# Side-chain choices in a minibinder against a glyoxalase family protein

The surface this binder covers is a largely hydrophobic patch of strands, bordered by a helix and by loops that offer acidic side chains and backbone hydrogen-bonding groups. It belongs to a glyoxalase family protein from Lachnospiraceae, and the 67-residue minibinder meets it with its second and third helices.

Target sequence: MKGEFMIDHIAFVVADPKKTAALLEQFGYQVYRETPHHGGSVEMEDPSQKGLIIELCTKRPQDGVGFNHACLRLESREEYEKMVSGGMKFTGELHLSPDSGRYINNHVDDDQIKWQITI

Starting binder sequence: PSEPEKFLDKLIENAEASDDDSQERPQFIRFAKFSRIFTRRAGKKMGEPLAKILYIIFPDLVEKYKN

Modelled complex:
């Protein structure tokens, strides 16, 4: 089955992450992790769909509310290099994220969807 | 196309044709388009959870655009 591509997480900016988390709990989501940062993030997971993390980020003054980005976990550096050779324009270089210990990069497409990739 | 993909197609078509000035509308369209791309690649196993998230986060817009 073509469908084993991994979403690492999907991030939404919301006014009140705890309020939105409580809404998701009514639909079977559970708190997976809360980060201790000011304003913080609440990560949610539906136990029936393990691996799909919904990240609820606190709105900052510069942020727009709503869908912020999707982070996709690639199977290999080869998959990343195929994206680059296929013409995808990333915002920078593949770099190590200190928060996760994973290599990441970002692309904003013509529909203004922010795609984050991780290896 | 799978049932979640047909649902997302309808939402996107109706939302893009709308003259609604809601700030949520662009965000709804972006997430619906993301969801459709991933549903096409991953099938209904991933599409159904993404559609569920749309219902939870944008219930008024889903109701508005589902028909």
């Amino acid at each position: 089955m073509k469908g084993e591509f991994m979403i690492d997480h999907i991030a939404f900016v919301v006014a009140d992450p705890k309020k939105t988390a409580a809404l998701l709990e009514q639909f079977g989501y559970q708190v997976y992790r809360e980060t201790p940062h000011h304003g913080g993030s609440v990560e949610m997971e539906d136990p029936s769909q393990k691996g799909l993390i919904i990240e609820l980020c606190t709105k900052r003054p510069q942020d727009g509310v709503g869908f912020n980005h999707a982070c996709l976990r690639l199977e290999s550096r080869e998959e990343y290099e195929k994206m680059v050779s296929g013409g995808m324009k990333f915002t920078g270089e593949l770099h190590l994220s200190p928060d996760s210990g994973r290599y990441i990069n970002n692309h904003v497409d013509d529909d203004q969807i922010k795609w984050q990739i991780t290896i | 196309p799978s049932e979640p993909e047909k649902f997302l197609d309808k939402l996107i078509e109706n939302a893009e044709a709308s003259d609604d000035d809601s700030q949520e509308r662009p965000q709804f369209i972006r997430f619906a388009k993301f969801s459709r791309i991933f549903t096409r690649r991953a099938g209904k196993k991933m599409g159904e959870p993404l559609a569920k998230i749309l219902y939870i986060i944008f219930p008024d817009l889903v109701e508005k655009y589902k028909n």

All structures and changes in binding described here are computed, not measured. Each mutant is made from the current lead and compared with it, beginning with the starting binder.

## P49I

Is P49I likely to make the binder stickier toward the target? No, it is predicted to be less sticky. Binder Pro49, in helix 3, rests against the target's loop residues Gln49 and Leu52. With isoleucine, the binder cannot be placed reliably. Proline's compact ring may suit both this spot and the local backbone shape.

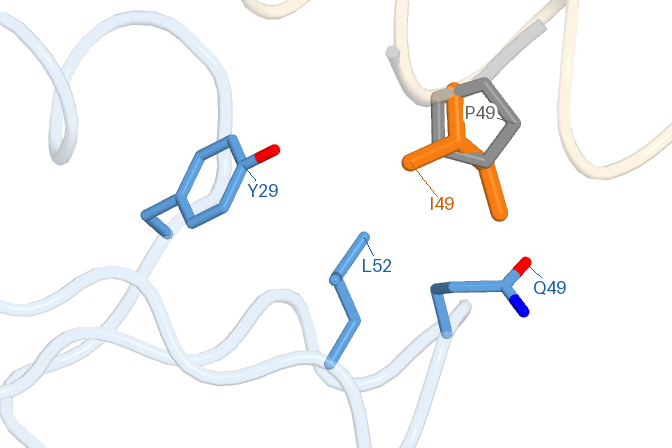
P49I overlaid on the earlier pose, with the old side chain gray, the new one orange, and target Tyr29, Gln49 and Leu52 blue. Throughout, dashed lines are the polar contacts of just the one model drawn; the text follows the consensus of the predictions, so the two can differ.

## I56F

Does I56F damage binding to the target? It does; predicted binding suffers. Ile56, in binder helix 3, fits against Leu23, Leu24 and Phe27 on the target's helix, whereas the mutant has no dependable bound arrangement. Phenylalanine is also hydrophobic, so its larger, rigid ring is the likelier problem.

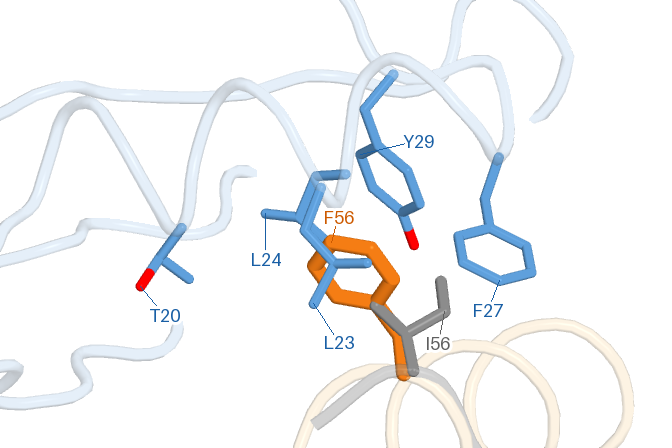
I56F overlaid on the earlier pose, near target Leu23, Leu24 and Phe27.

## I37M

Does I37M reduce the binder's affinity for the target? Yes, modelled affinity decreases. Ile37, in binder helix 2, lies against target Trp115, and methionine leaves the docking uncertain. A branched side chain may hold against the tryptophan ring more steadily than a long, flexible one.

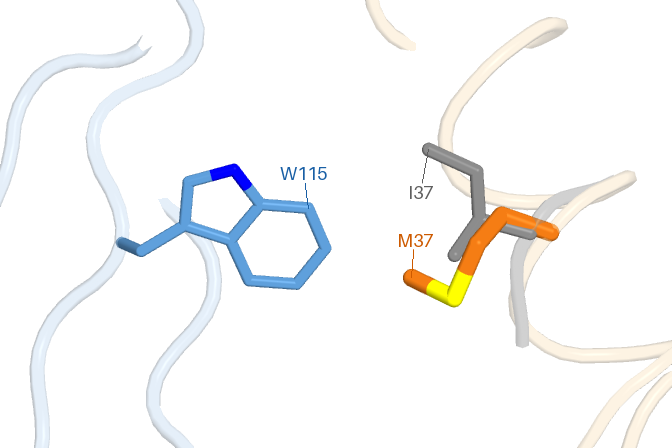
I37M beside target Trp115.

## I53L

Is I53L likely to make the binder stickier? No, predicted binding is about the same, and the current lead keeps isoleucine. Ile53, in binder helix 3, touches the target's strand residues Phe12 and Ile54, while leucine retains only the Ile54 contact. Similar size and hydrophobicity probably make the exchange tolerable.

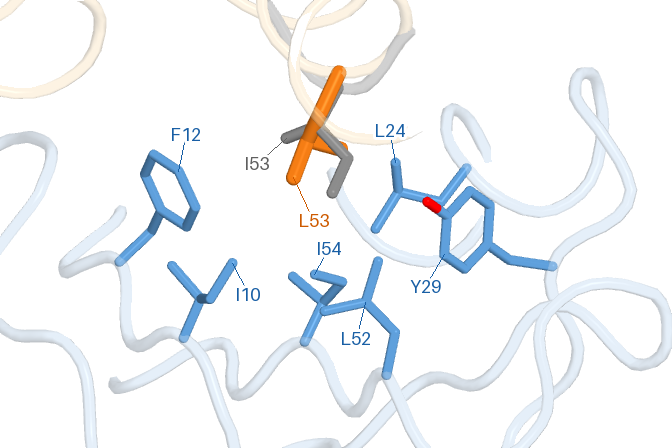
I53L among target residues including Phe12, Leu52 and Ile54.

## I53T

Does I53T harm binding to the target? It does; binding is expected to suffer. Binder Ile53 sits against target Phe12 and Ile54, but no trustworthy complex emerges with threonine. Threonine keeps the branching while being smaller and more polar, and its hydroxyl may be costly to bury here.

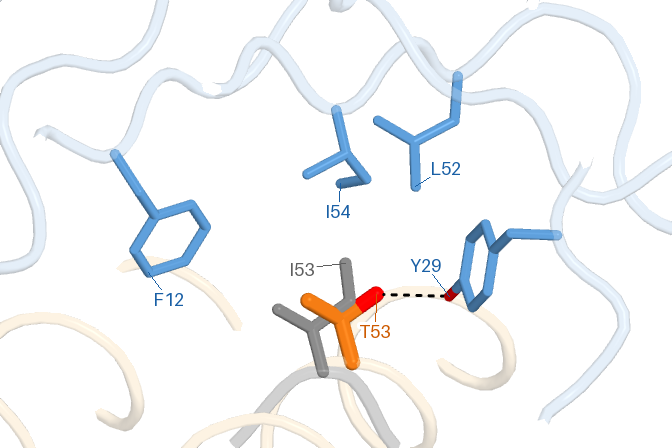
I53T with target Phe12, Tyr29, Leu52 and Ile54.

## F31I

Does F31I lower affinity for the target? Yes, computed affinity falls. Phe31, in binder helix 2, covers Ile10, Phe12 and Phe67 on the target's strands. The mutant's position is uncertain, but isoleucine plausibly lacks the reach and broad face with which an aromatic ring spans these residues.

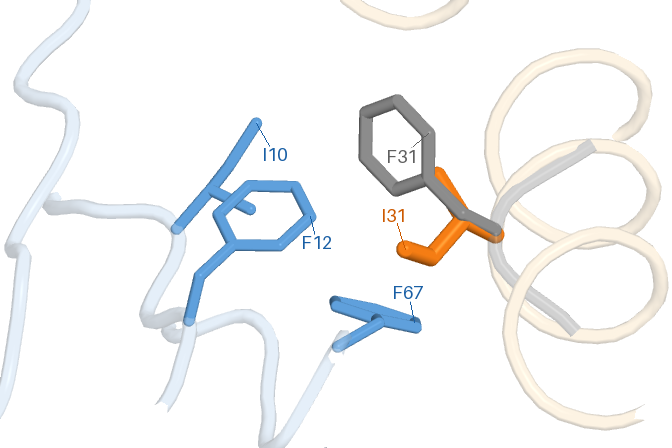
F31I overlaid on the earlier pose, with target Ile10, Phe12 and Phe67.

## A42Q

Is A42Q likely to make the binder stickier toward the target? Yes, it is predicted to be stickier, and this mutant becomes the current lead. Ala42, in binder helix 2, has no consistent contact, whereas the longer glutamine just grazes Phe5 in a target loop. Binder Arg30 also gains contact with target Phe67. Both additions may help, though the light touch on Phe5 hardly explains the gain alone.

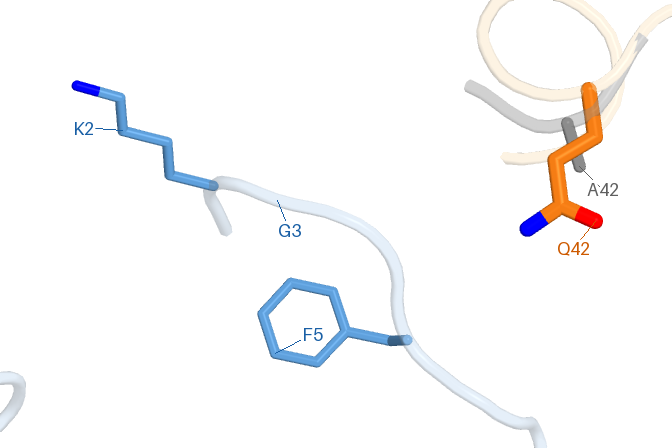
A42Q near target Lys2, Gly3 and Phe5.

## P49S

Does P49S damage binding to the target? It does; modelled binding weakens. In the current lead, binder Pro49 leans on target Gln49, and serine replaces that packing with a hydrogen bond to the same residue. A hydrogen bond that competes with water may be too little to repay the loss of proline's fit and rigidity.

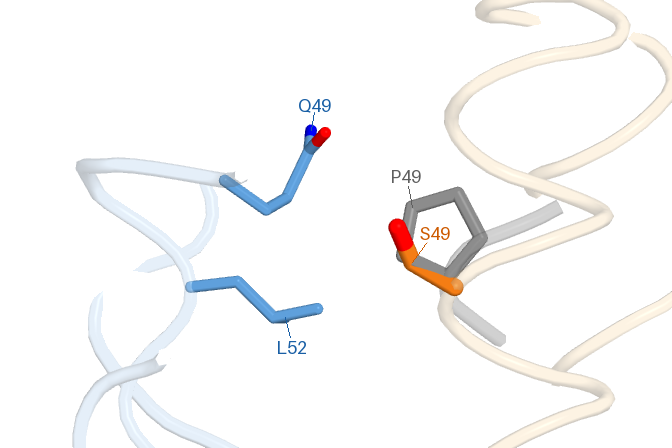
P49S with target Gln49 and Leu52.

## Q27L

Does Q27L reduce the binder's affinity? Yes, predicted affinity drops sharply. Gln27, in binder helix 2, lies over target Gly66 and hydrogen-bonds to the backbone of target Phe67. The leucine mutant finds no convincing placement, perhaps because a hydrocarbon side chain cannot supply that bond.

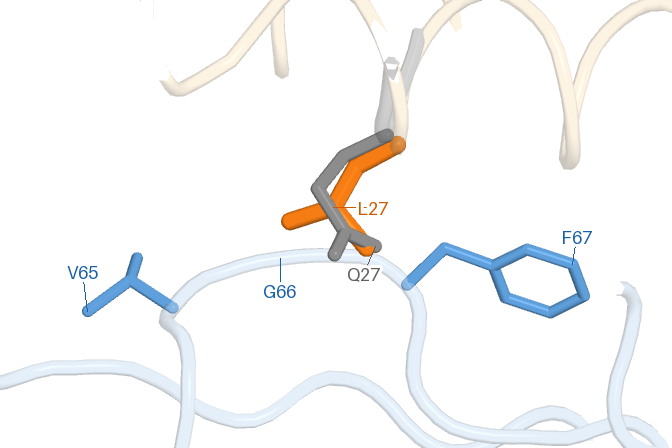
Q27L overlaid on the earlier pose, beside target Val65, Gly66 and Phe67.

## I53Y

Is I53Y likely to make the binder stickier? No, it is predicted to be far less sticky. Binder Ile53 nestles against target Phe12 and Ile54, but with tyrosine the complex is poorly defined. A bulky ring tipped with a hydroxyl probably suits neither the space nor its hydrophobic lining.

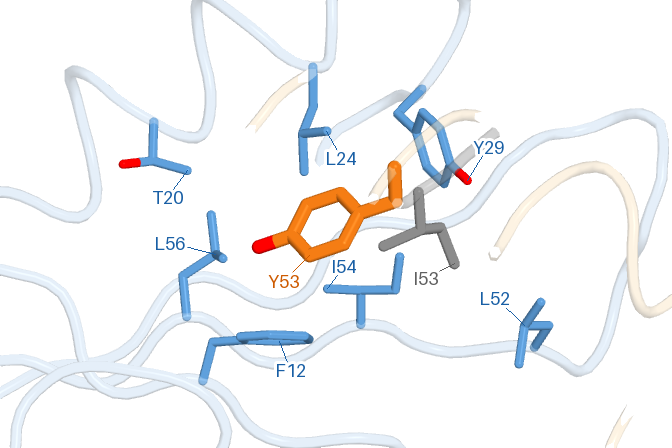
I53Y among target residues including Phe12, Leu24, Tyr29 and Ile54.

## R30N

Does R30N impair binding to the target? It does; computed binding suffers badly. Arg30, in binder helix 2, stretches along target Phe67, Gln112 and Ile113 and hydrogen-bonds to the Gln112 backbone. The mutant cannot be docked with confidence. Asparagine can form hydrogen bonds too, but is probably too short to provide the same reach and packing.

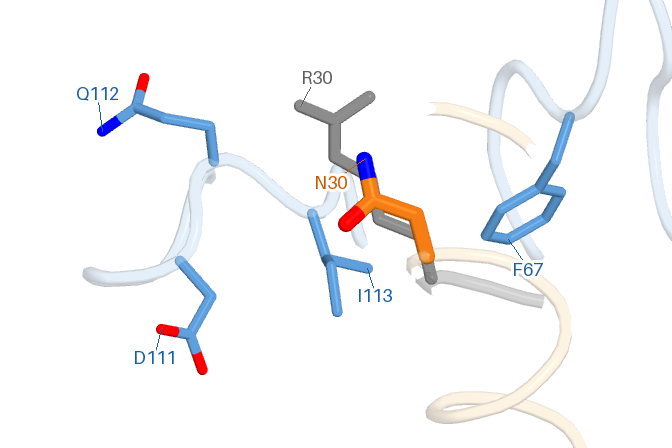
R30N with target Phe67, Asp111, Gln112 and Ile113.

## K33V

Does K33V reduce affinity for the target? Yes, affinity is expected to decrease greatly. Lys33, in binder helix 2, rests against Asp111 in a target loop and forms a salt bridge with it. Valine leaves the bound arrangement in doubt. Being short and uncharged, it cannot pair with the aspartate, which may account for the decline.

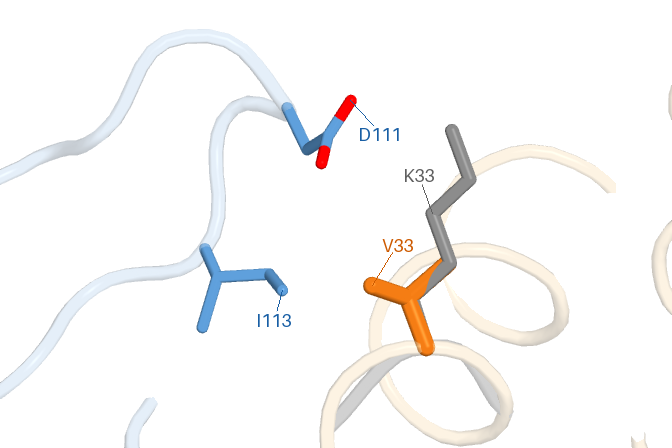
K33V overlaid on the earlier pose, near target Asp111 and Ile113.

## F31I in the A42Q background

With Gln42 in the binder, is F31I likely to make it stickier? No, it is predicted to be much less sticky than the current lead. Binder Phe31 still spans target Ile10, Phe12 and Phe67 before the mutation, and isoleucine again gives no reliable complex. A loss in both backgrounds suggests that hydrophobicity alone is not enough here.

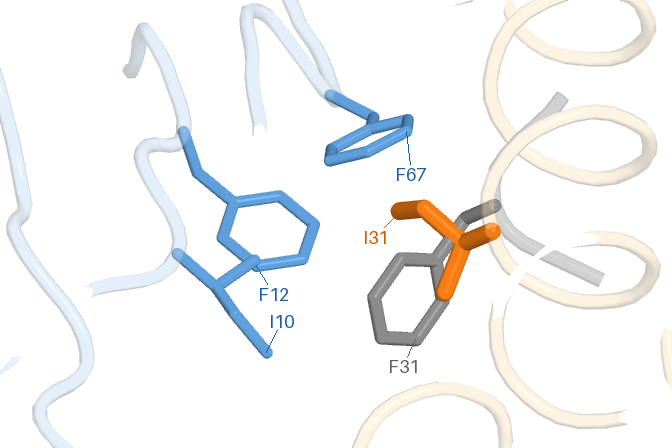
F31I superimposed on the earlier pose, facing target Ile10, Phe12 and Phe67.

## Q27I

Does Q27I damage binding to the target? It does; predicted binding suffers severely. Binder Gln27 touches target Gly66 and bonds to the backbone of target Phe67, while the isoleucine mutant has no settled position. Leucine and isoleucine differ in shape yet fare alike, which points to the missing amide as the shared cause.

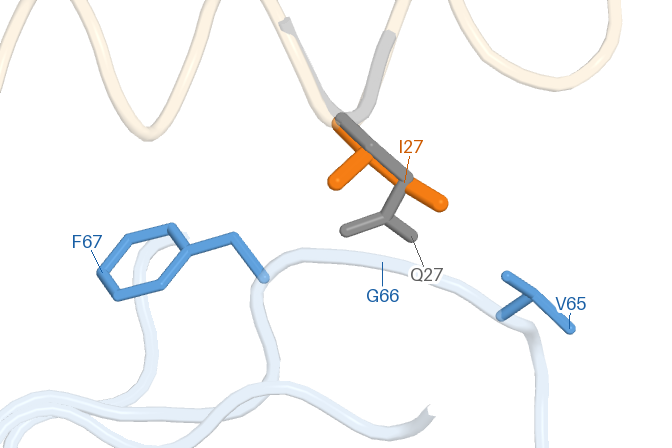
Q27I overlaid on the earlier pose, with target Val65, Gly66 and Phe67.

## F38A

Does F38A reduce the binder's affinity for the target? No, predicted affinity increases greatly, and F38A joins A42Q in the current lead. Phe38, in binder helix 2, contacts target Ile7, Leu72 and Trp115, whereas alanine contacts target Phe5. Binder Gln42 now sits more fully against Phe5, and binder Met46 and Pro49 gain contact with target Leu52. The large ring may have been propping the surfaces apart, so that removing it lets other residues settle closer.

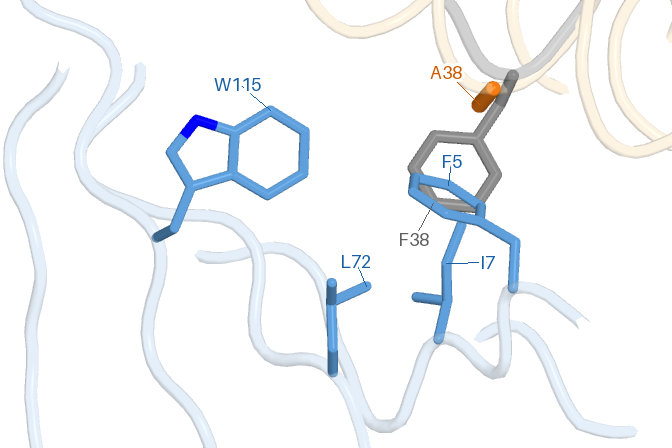
F38A with target Phe5, Ile7, Leu72 and Trp115.

## R41P

Is R41P likely to make the binder stickier? No, it is modelled as far less sticky. Arg41, in binder helix 2, lies against target Phe5, while proline makes no lasting contact. Binder Ala38 also loses Phe5, binder Gln42 loses a hydrogen bond to the Phe5 backbone, and binder Phe58 parts from target Phe12. A new hydrogen bond from binder Arg30 to the backbone of target Asp111 does not compensate. Proline lacks the backbone NH that a helix relies on, so distortion may explain these scattered losses.

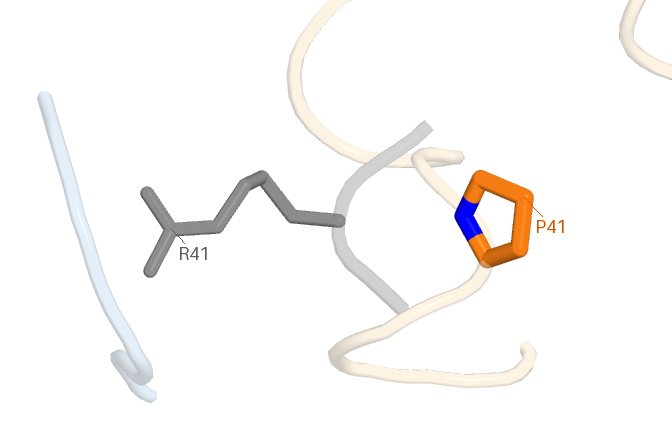
R41P with the old binder overlaid on the new pose and no target residue near enough to be drawn.

## P49D

Does P49D harm binding to the target? It does; computed binding suffers. Binder Pro49 now touches target Gln49 and Leu52. Aspartate contacts and hydrogen-bonds to Gln49 but gives up Leu52. Binder Arg30, Phe34 and Met46 also lose contact with target Ile113, Ile7 and Leu52, respectively. Since hydrophobic, polar and charged replacements all fall short, proline's particular shape is probably what counts.

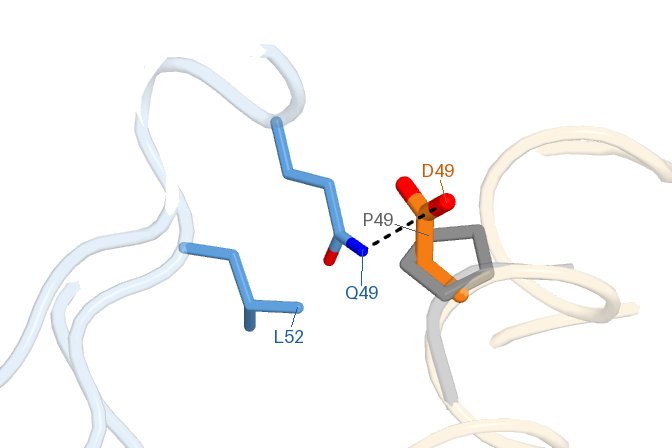
P49D beside target Gln49 and Leu52.

## I57L

Does I57L lower the binder's affinity? No, modelled affinity increases, and the mutation is carried into the current lead. Ile57, in binder helix 3, touches target Phe12, and so does leucine. The contacts do not explain the gain, though leucine's shape or its greater tendency to form helices may contribute.

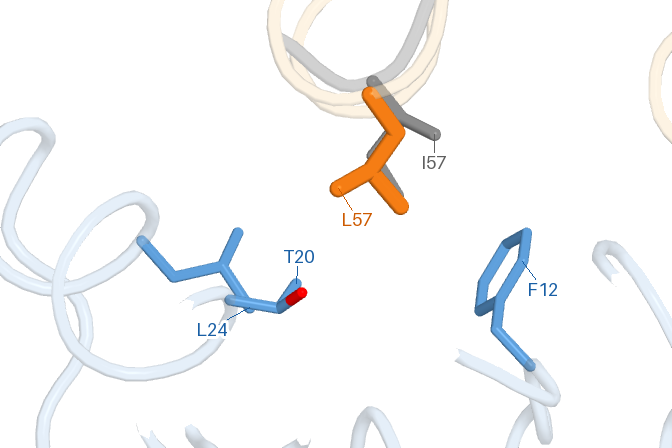
I57L with target Phe12, Thr20 and Leu24.

## A42Q, F38A and I57L together

The best design overall carries A42Q, F38A and I57L. It is predicted to bind far better than the starting binder, and its interface is modelled with confidence.

Final binder sequence: PSEPEKFLDKLIENAEASDDDSQERPQFIRFAKFSRIATRRQGKKMGEPLAKILYILFPDLVEKYKN

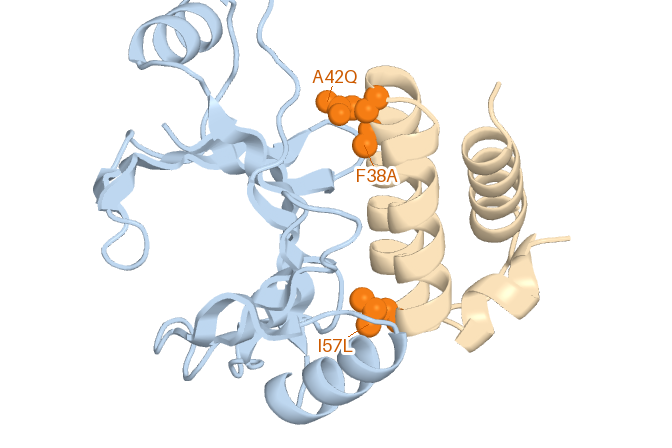
The whole final complex, with the target pale blue, the binder pale orange, and the side chains from F38A, A42Q and I57L as orange spheres.

## What this target wants from a binder

The predictions favor a closely fitted hydrophobic center. On binder helix 2, aromatic Phe31 covers target Ile10, Phe12 and Phe67, and branched Ile37 meets target Trp115 and Phe5. Binder Phe34 also lies broadly across the strands, though no mutant tests it. On helix 3, medium-sized aliphatic side chains are favored: isoleucine or leucine at 53, isoleucine at 56 against the target's helix, and leucine at 57 against target Phe12.

Around that center, the predictions favor long polar side chains on the binder: Gln27 for the backbone of target Phe67, Arg30 along target Gln112 and Ile113, and Lys33 for the charge of target Asp111. Binder Lys52 forms an untested salt bridge with target Asp46. Near target Phe5, the preferred binder residues are a small alanine at 38 and glutamine at 42, with Arg41 retained. Proline is preferred at binder position 49.

The predictions argue against making binder positions 27 or 33 hydrophobic, shortening 30, trading the ring at 31 for isoleucine, or replacing Pro49. They also disfavor aromatic bulk at 38, 53 or 56, threonine at 53, methionine at 37 and proline at 41. On this hydrophobic surface, matching each side chain to the available space appears to matter more than adding bulk.